# Fitting an Antibody Fv to a DUF3144 Domain-Containing Protein

A surface that mixes opposite charges with nonpolar side chains poses an awkward problem: a binder must cover the nonpolar parts without burying any charge unpaired. The site on this DUF3144 domain-containing protein was such a surface, largely helical, with glutamate, lysine and arginine lying near valine, alanine and leucine.

Target sequence: MSDAEQHKYCTNKFIELANQLKGENIDTTLISGALMTASGIYSTYVAAGNDGALEPSGVEKVVTLYRRTLEHHQKVKRSQLEGASAGEGDGGQWSGTES

Starting Fv: VH: QVQLQQSGADLVRPGASVKLSCTASGFTFTDYGMHWVKQRPEQGLEWIGRINPSSGGTKYAPKFQDKATLTADTSSNTAYLQLSSLTSEDTAVYYCGRDHFDVSWGQGTTLTVSS VL: DIVMTQSQKLMSTSVGDRVSITCKASQIVYMLLAWYQQKPGQSPKPLIYLADERETGVPDRFTGSGSGTDFTLTINNVQSDDLADYFCLQNYYNQLTFGAGTKLELK

In silico complex, binder last:
Amino acid sequence: MSDAEQHKYCTNKFIELANQLKGENIDTTLISGALMTASGIYSTYVAAGNDGALEPSGVEKVVTLYRRTLEHHQKVKRSQLEGASAGEGDGGQWSGTES
Amino acid sequence: QVQLQQSGADLVRPGASVKLSCTASGFTFTDYGMHWVKQRPEQGLEWIGRINPSSGGTKYAPKFQDKATLTADTSSNTAYLQLSSLTSEDTAVYYCGRDHFDVSWGQGTTLTVSS
Amino acid sequence: DIVMTQSQKLMSTSVGDRVSITCKASQIVYMLLAWYQQKPGQSPKPLIYLADERETGVPDRFTGSGSGTDFTLTINNVQSDDLADYFCLQNYYNQLTFGAGTKLELK
């Protein structure tokens, strides 16, 4: 399995867990915040190890990665909404392509 | 403007130690990790390690764990690379580099180890 | 450890051509990949950061593309001044990893 496939697999597992927590009646705003916190903790571990902290420039890298990821997701959502509006007679033809 | 001024070329004998310097200006020294890199002809660029200038925290490539020591002096905005037990294999150009979205390099220091 | 692979060690080209140099990471680096130009006796010159952002002063005939693990530096309308070594660099993880470089020369 390529790194791209493994990344998609991991992302799907996190979303499955978030949906499970939602099913336990945990507020989605809390779940969203928890995912962000977990990402920050793990990103620090990856970049600086167990005993290290990020310099401000390292924090900036993580923030930039998140910003580009979120912006990409907005492009995907807009494409889905435009496709659904344009293709209402087509039965929901969403592209599965994602970067 | 980001500037990294490295110490001048050095010629040293095998078995000695050397301490190379990299003085920063044009940015907040403690906001960025500082890398050191070795370049020999035909062997490309090799990462030696990095230092967090504010904490003094370091990480080294395994190959350089027992060869290199990185330090930083925040009062002079200077990072240092100390190389010990020099051999001819240490003859190279050494670069310091400020870590950001890319790496901003100093001009390089040529080290020659020769009897 | 992460490996950055540039599969072409040497590329021969002509002035005016379009050249594509590839870099593949053994692990995902997202968009934290940079491209450098290096000529003999000189320090590396930055060209591209964040996979596709040109450094100030770099002509727009240099373009970077890709994300994740597969990256490309494209040089359109190659000039004689573009004959150099080109290498990729990842700086996402807590270490730097370099491609071995691709030398661009005239046919």
């Amino acid at each position: 399995m390529s790194d791209a496939e493994q990344h998609k697999y991991c992302t799907n597992k996190f979303i499955e867990l978030a949906n499970q927590l939602k099913g336990e009646n945990i507020d989605t705003t809390l779940i969203s915040g928890a995912l962000m916190t977990a990402s920050g903790i793990y990103s620090t571990y990856v970049a600086a190890g167990n005993d290290g902290a990020l310099e401000p420039s390292g924090v900036e890298k993580v923030v930039t990665l998140y910003r580009r990821t979120l912006e990409h997701h907005q492009k995907v959502k807009r494409s889905q909404l435009e496709g659904a509006s344009a293709g209402e007679g087509d039965g929901g033809q969403w592209s599965g392509t994602e970067s | 403007q980001v500037q990294l001024q490295q110490s001048g070329a050095d010629l040293v004998r095998p078995g000695a130690s050397v301490k190379l310097s990299c003085t920063a200006s044009g940015f907040t020294f403690t906001d960025y990790g500082m890398h050191w890199v070795k370049q020999r002809p035909e062997q490309g660029l090799e990462w030696i390690g990095r230092i967090n200038p504010s904490s003094g925290g370091t990480k080294y490539a395994p190959k350089f764990q027992d060869k290199a020591t990185l330090t930083a002096d925040t009062s002079s905005n200077t990072a240092y690379l100390q190389l010990s037990s020099l051999t001819s294999e240490d003859t190279a150009v050494y670069y310091c580099g400020r870590d950001h979205f890319d790496v901003s390099w100093g001009q390089g220091t040529t080290l020659t180890v020769s009897s | 450890d992460i490996v950055m692979t540039q599969s072409q060690k040497l590329m021969s080209t002509s002035v005016g051509d379009r050249v594509s140099i590839t870099c593949k990471a053994s692990q995902i680096v997202y968009m934290l990949l940079a491209w450098y130009q290096q000529k003999p006796g000189q320090s590396p010159k930055p060209l591209i950061y964040l996979a596709d952002e040109r450094e100030t002063g770099v002509p727009d005939r240099f373009t970077g593309s890709g994300s994740g693990t597969d990256f490309t530096l494209t040089i359109n309308n190659v000039q004689s001044d573009d004959l150099a070594d080109y290498f990729c660099l990842q700086n996402y993880y807590n270490q730097l990893t370099f491609g071995a470089g691709t030398k661009l020369e005239l046919k």

All structures and effects on binding described here were computed predictions, not measurements.

Numbering is sequential along each chain and follows no antibody scheme. Binder residues carry the prefix VH or VL, and the rest belong to the target. Each variant was built on the current lead, initially the starting Fv, and its changes were carried forward only if predicted binding improved.

## The VH loops around S57 and K61

With VH D99P engineered into the Fv, the target was predicted to find it a far looser partner. The CDR-H3 aspartate had formed a salt bridge with K61, and the variant could not be placed reliably on the target. Proline carries no charge and restricts the backbone, either of which may have mattered.

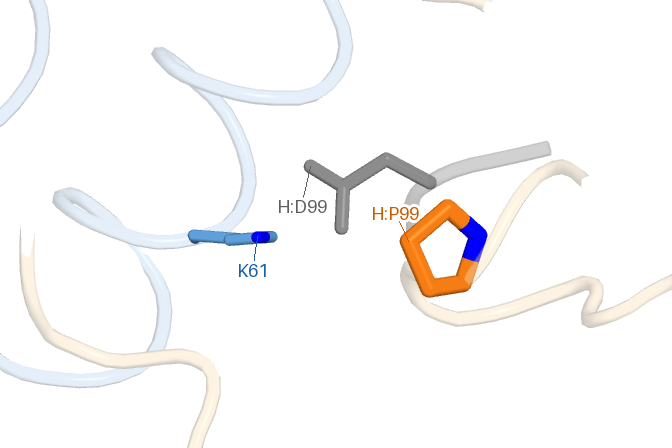
VH D99P overlaid on the earlier pose near K61, with the old side chain gray, the new one orange and the target residue blue. Throughout, dashed lines are the polar contacts of just the one model drawn; a bond that most other predictions lack is treated as absent in the text.

For VH G33P + D99G, the prediction was a large regression from the current lead. VH G33 had only grazed E55 and S57, while VH D99 had paired with K61. No dependable binding geometry emerged. Loss of the salt bridge was again a plausible cause, although the proline in CDR-H1 could have added to it.

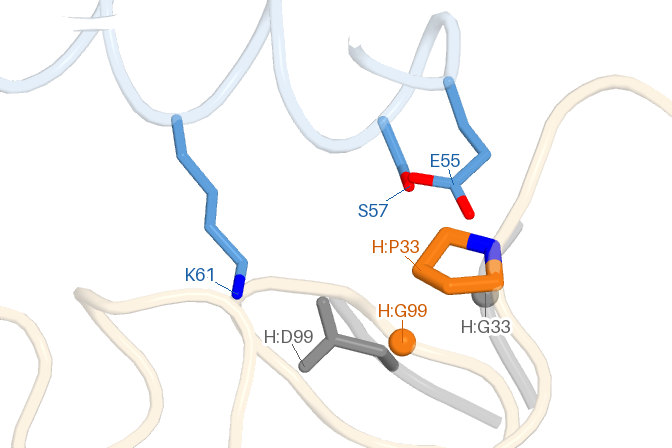
VH G33P + D99G overlaid on the earlier pose, with E55, S57 and K61.

The changes VH D31Q + H100Q lowered predicted affinity. VH D31 had rested against P56 and hydrogen-bonded to S57 through its backbone, while VH H100 had contacted S57 and hydrogen-bonded to E60. Glutamine can also form hydrogen bonds, but with different reach and geometry. The variant's placement was uncertain, and neither change could be singled out.

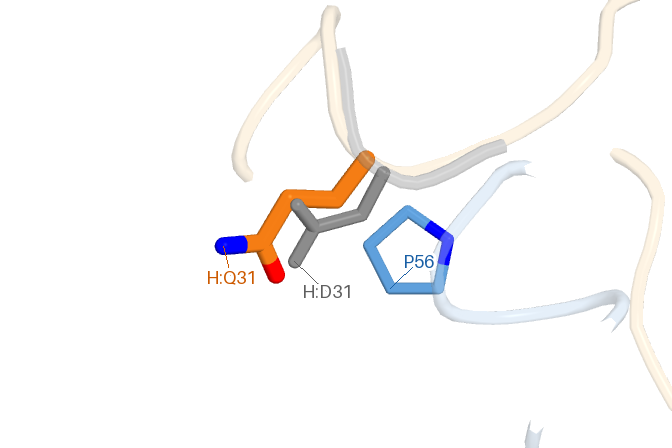
VH D31Q beside target P56.

## The VL loops and the neighborhood of E55

Introduced into the current lead, VL N94D produced essentially no change in predicted binding. The CDR-L3 asparagine had lain against A47 and hydrogen-bonded to its backbone. Aspartate, which lacks the amide donor, kept the packing but lost the bond, suggesting that this bond contributed little.

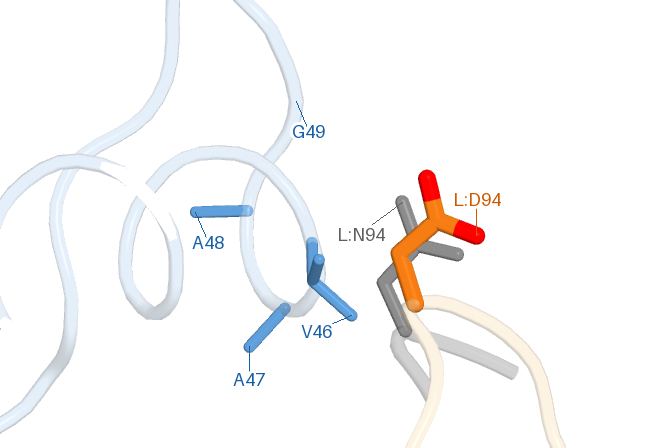
VL N94D with target V46, A47, A48 and G49.

An Fv carrying VL M31Q + N94Q was predicted to be a tighter partner and became the current lead. VL M31 had touched T64, L65 and R68; glutamine kept only R68, while neighboring VL L32 gained contact with L65. VL Q94 made a backbone-to-backbone hydrogen bond with A47, lay against A47 and A48, and hydrogen-bonded to E55. Its extra methylene probably supplied the reach, but the gain belonged to the pair.

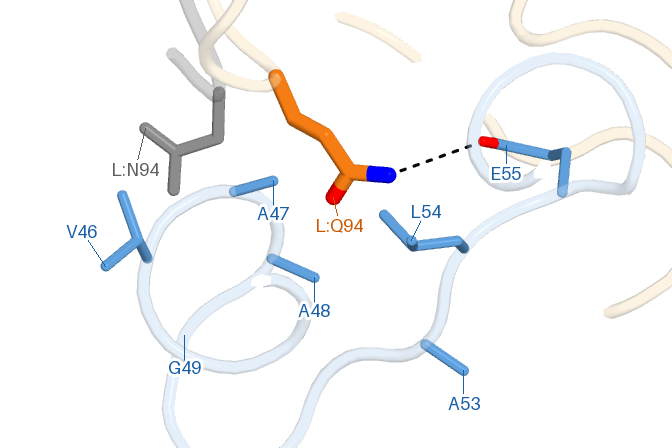
VL N94Q with target V46 to G49 and A53 to E55.

For VH N52Q + VL Y93D, modelled binding stayed about level with the current lead. VH Q52 remained against E55 and added a hydrogen bond to the A53 backbone, and the VH G33 backbone bonded to E55. However, VH R50 lost its salt bridge to E55, and VL D93 gave up the tyrosine's contact with V46, merely brushing A47. Gains and losses may have cancelled.

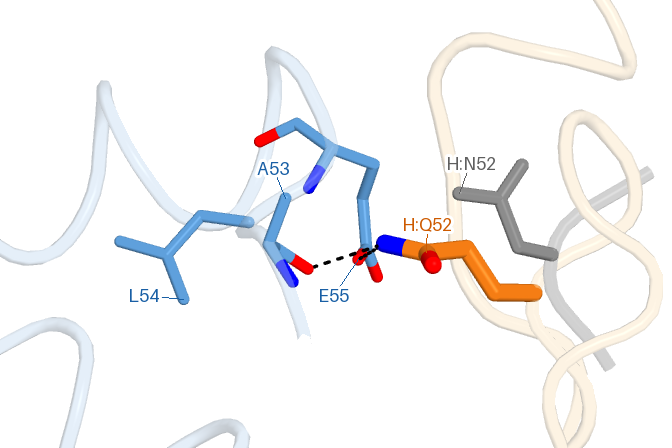
VH N52Q beside target A53, L54 and E55.

The effect of VL Y30E + Y92D was to lower predicted affinity. VL Y30 had leaned on target H7 and L65, and VL Y92 on V46 and L65. The variant had no trustworthy pose, but exchanging two rings for carboxylates beside nonpolar residues would be expected to sacrifice packing and make it costlier to shed water.

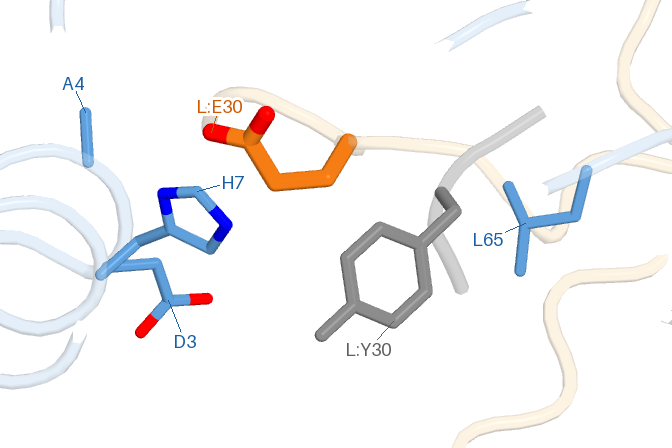
VL Y30E with target D3, A4, H7 and L65.

## The VH loops and CDR-L2 along the helix from S57 to R68

Placed in the current lead, VH Y32H produced no appreciable change in computed binding. Histidine sat against S57 as tyrosine had, so a smaller aromatic ring appeared sufficient for this contact.

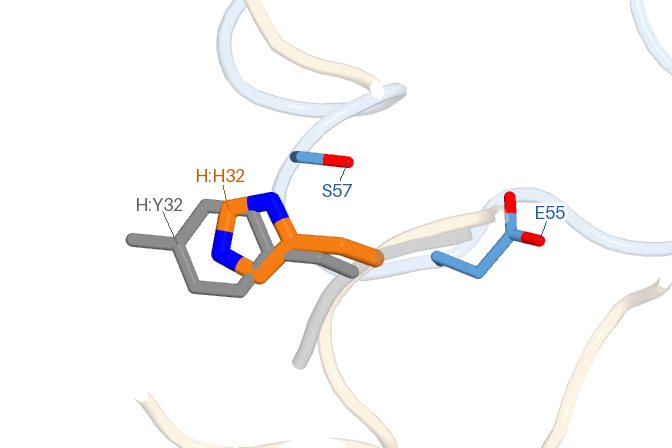
VH Y32H near target E55 and S57.

With VH G33D + VL D52E, the Fv was predicted to be a much looser partner. VH G33 had lain at the edge of E55 and S57, and VL D52 had formed a salt bridge with R68. The variant could not be positioned with confidence. Repulsion between the new aspartate and E55 was one possible cause, and a poorer fit of the longer glutamate to R68 was another.

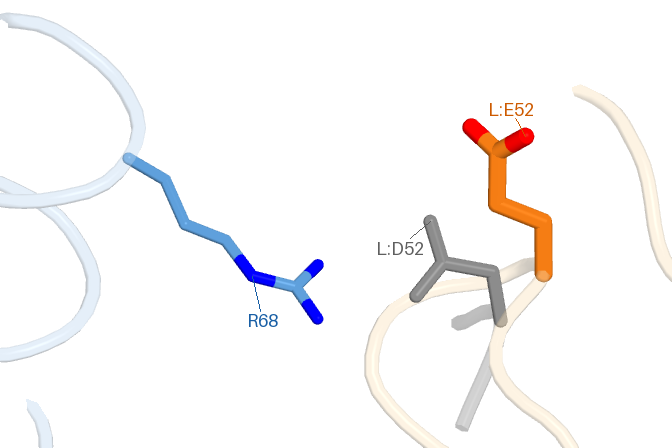
VL D52E overlaid on the earlier pose beside target R68.

For VH G33L + F101L, the prediction was an improvement, and this variant became the current lead. VH L33 packed against E55, which glycine had scarcely reached. VH L101 retained the phenylalanine's contacts with K61 and T64, though not E60. Meanwhile, E55 lost its salt bridge with VH R50 and its contact with VH N52, and the VL I28 backbone lost its bond to D3. Better-fitting aliphatic surfaces may have outweighed these losses, although neither leucine was tested alone.

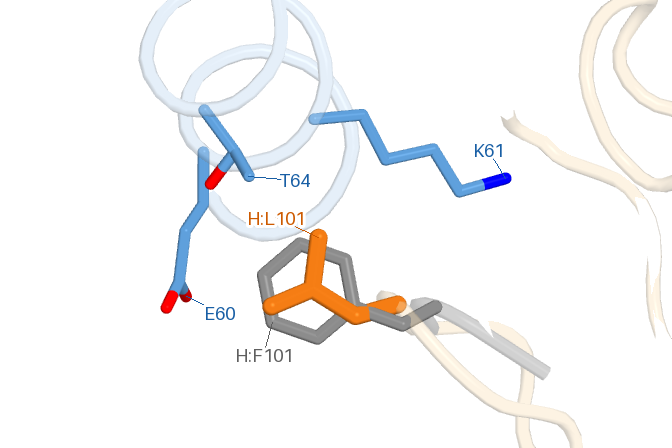
VH F101L with target E60, K61 and T64.

Together, VH Y32Q + VL L50Q sharply lowered predicted affinity. VH Q32 still touched S57. VL Q50 kept the backbone hydrogen bond to R68 but lost the leucine's packing against T64 and R68, and the Fv shifted on the target. A polar amide was perhaps a poor cover for the threonine methyl and the arginine's carbon chain, though removal of the VH ring could also have contributed.

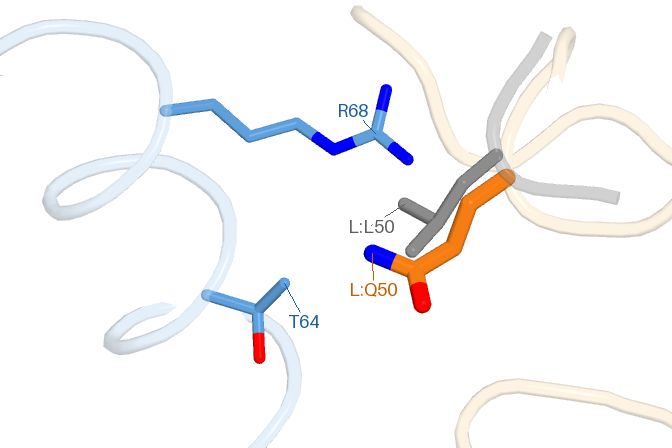
VL L50Q beside target T64 and R68.

Introduced into the current lead, VL L50Y + D52E produced a loss in predicted binding. Tyrosine preserved the leucine's contacts, added packing with L65, and hydrogen-bonded to the backbones of K61 and L65. VL E52 still paired with R68, but VL Y92 lost contact with L65. These contacts did not readily explain the loss; crowding by the larger ring or strain in the longer acid was possible.

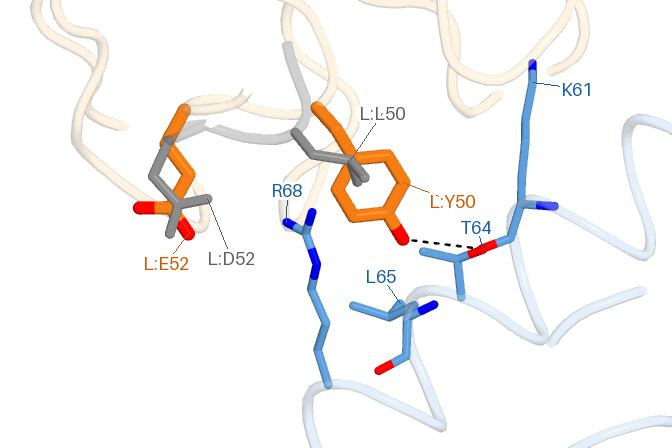
VL L50Y + D52E with target K61, T64, L65 and R68.

## The patch at V46, A47 and L65 and its polar surroundings

Given VL Y92M + Y93M, the target was predicted to find the Fv an essentially unchanged partner. Both tyrosines had contacted V46, and VL Y92 also L65, whereas the methionines only skimmed V46 and A47. Packing of VH H100 against S57 and of VL Y30 against L65 also disappeared. The contacts left it unclear why this thinner interface was tolerated.

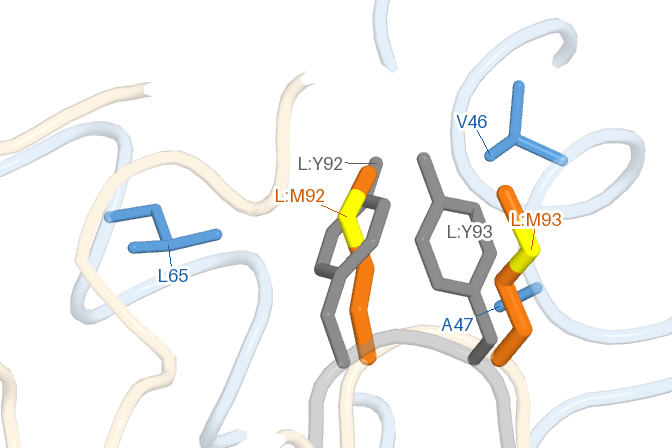
VL Y92M + Y93M with target V46, A47 and L65.

For the reversions VH L33G + VL Q31M, the computed result was a large regression. Methionine regained T64 and L65 but lacked the hydrogen bond that VL Q31 made to R68 in the current lead. Glycine gave up the packing against E55, although VH R50 and VH N52 re-engaged that residue and VH L101 reached E60. VL L32 lost K61 and L65, and VH D31 lost a bond to S57. At least one of VH L33 and VL Q31 therefore seemed important.

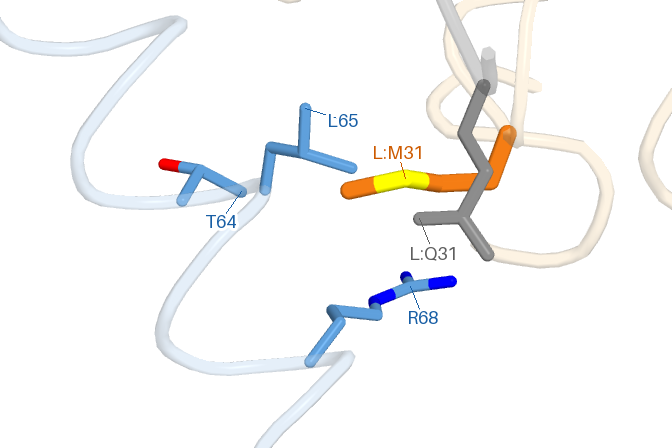
VL Q31M with target T64, L65 and R68.

The single change VH D99Q lowered predicted affinity. Aspartate had provided a salt bridge to K61 and a backbone hydrogen bond to S57, whereas glutamine hardly met either residue. VL Y92 also lost V46, and renewed contacts of VL I28 with D3 and VL Y30 with target H7 did not compensate. Alongside the proline and glycine variants, this pointed to a need for negative charge opposite K61.

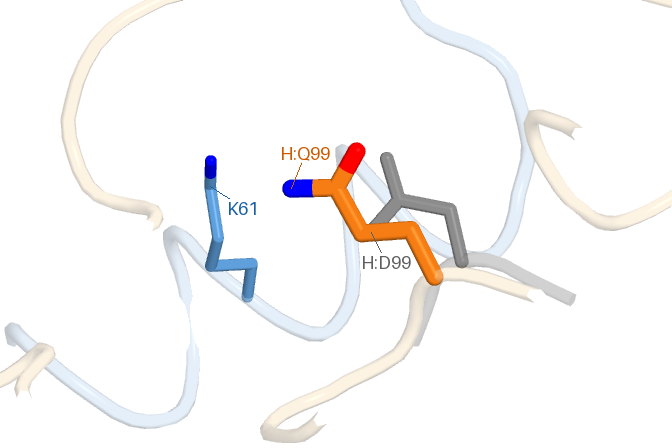
VH D99Q beside target K61.

Introduced alone, VL Y92F produced a gain in predicted binding and was carried into the current lead. Phenylalanine kept the contacts with V46 and L65 and added A47. Because only a hydroxyl had been removed, the likely explanation was that a wholly nonpolar ring settled more comfortably into this hydrophobic patch.

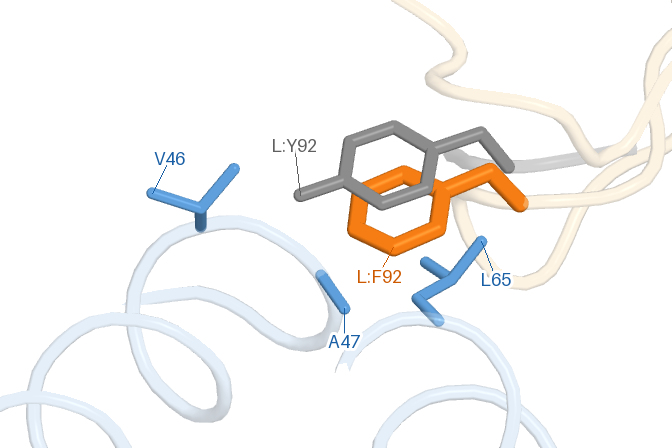
VL Y92F with target V46, A47 and L65.

With VH Y32R + VL F92Y built in, the Fv was expected to be a far looser partner. Arginine still contacted S57, but the restored tyrosine held only L65, losing V46 and A47. VL Q94 also lost a hydrogen bond to the A53 backbone. Undoing the previous gain probably explained part of the decline, and replacing the VH ring with a flexible cation may have deepened it.

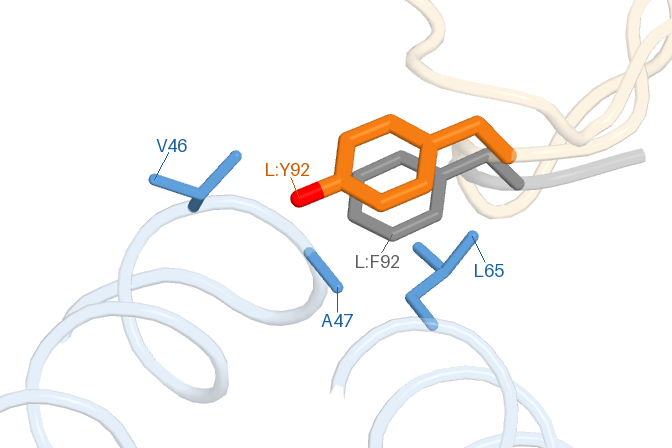
VL F92Y with target V46, A47 and L65.

For VL Y93E, the prediction was a regression from the current lead. Tyrosine had made only glancing contact with V46 and A47, and glutamate came only marginally within reach of K61. Neighboring VL F92, however, lost its packing against A47, suggesting an indirect effect. Charge alone was a doubtful explanation, since aspartate had been tolerated here in an earlier paired variant.

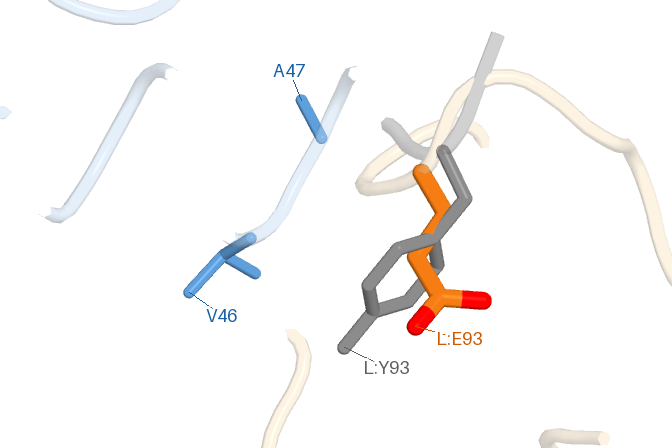
VL Y93E near target V46 and A47.

## The interface as a whole

The best design combined VH G33L + F101L with VL M31Q + Y92F + N94Q. It was predicted to bind far better than the starting Fv, with moderate confidence in the modelled interface.

Final Fv: VH: QVQLQQSGADLVRPGASVKLSCTASGFTFTDYLMHWVKQRPEQGLEWIGRINPSSGGTKYAPKFQDKATLTADTSSNTAYLQLSSLTSEDTAVYYCGRDHLDVSWGQGTTLTVSS VL: DIVMTQSQKLMSTSVGDRVSITCKASQIVYQLLAWYQQKPGQSPKPLIYLADERETGVPDRFTGSGSGTDFTLTINNVQSDDLADYFCLQNFYQQLTFGAGTKLELK

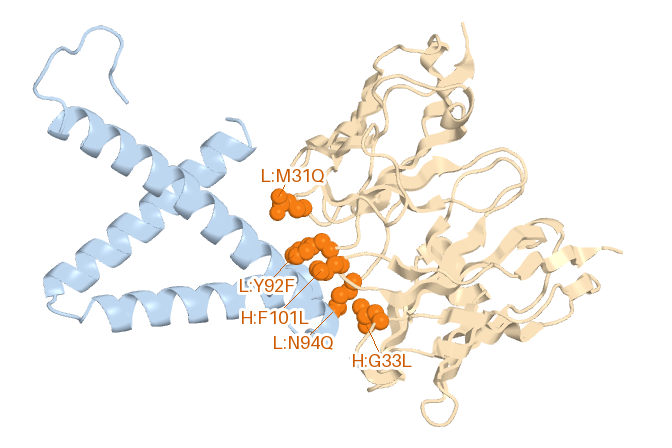
The final complex, with the target pale blue, the binder pale orange and the side chains that differ from the start as orange spheres.

The predictions favored acids opposite the target's basic residues: VH D99 at K61, and VL D52 and VL E53 at R68. Only the first was tested in isolation. Backbone hydrogen bonds from VH D31 to S57 and from VL N91 to K61 accompanied these pairs.

For packing, they favored nonpolar side chains, most clearly phenylalanine at VL 92 against V46, A47 and L65. Leucines at VH 33, VH 101, VL 32 and VL 50 covered the stretch from E55 to R68, while glutamines at VL 94 and VL 31 met its two charged ends. Support for the new leucines and glutamines came only from paired changes. At VH 32, either tyrosine or histidine served.

The predictions argued against removing the charge at VH 99 or placing glutamate at VL 93. Less certainly, because the changes came in pairs, they disfavored proline or aspartate at VH 33, glutamines at VH 31 and VH 100, glutamine or arginine at VH 32, acids at VL 30 and VL 92, glutamine or tyrosine at VL 50, and a longer acid at VL 52. Overall, they favored side chains matched to the local size and polarity of the target over those that simply added contacts.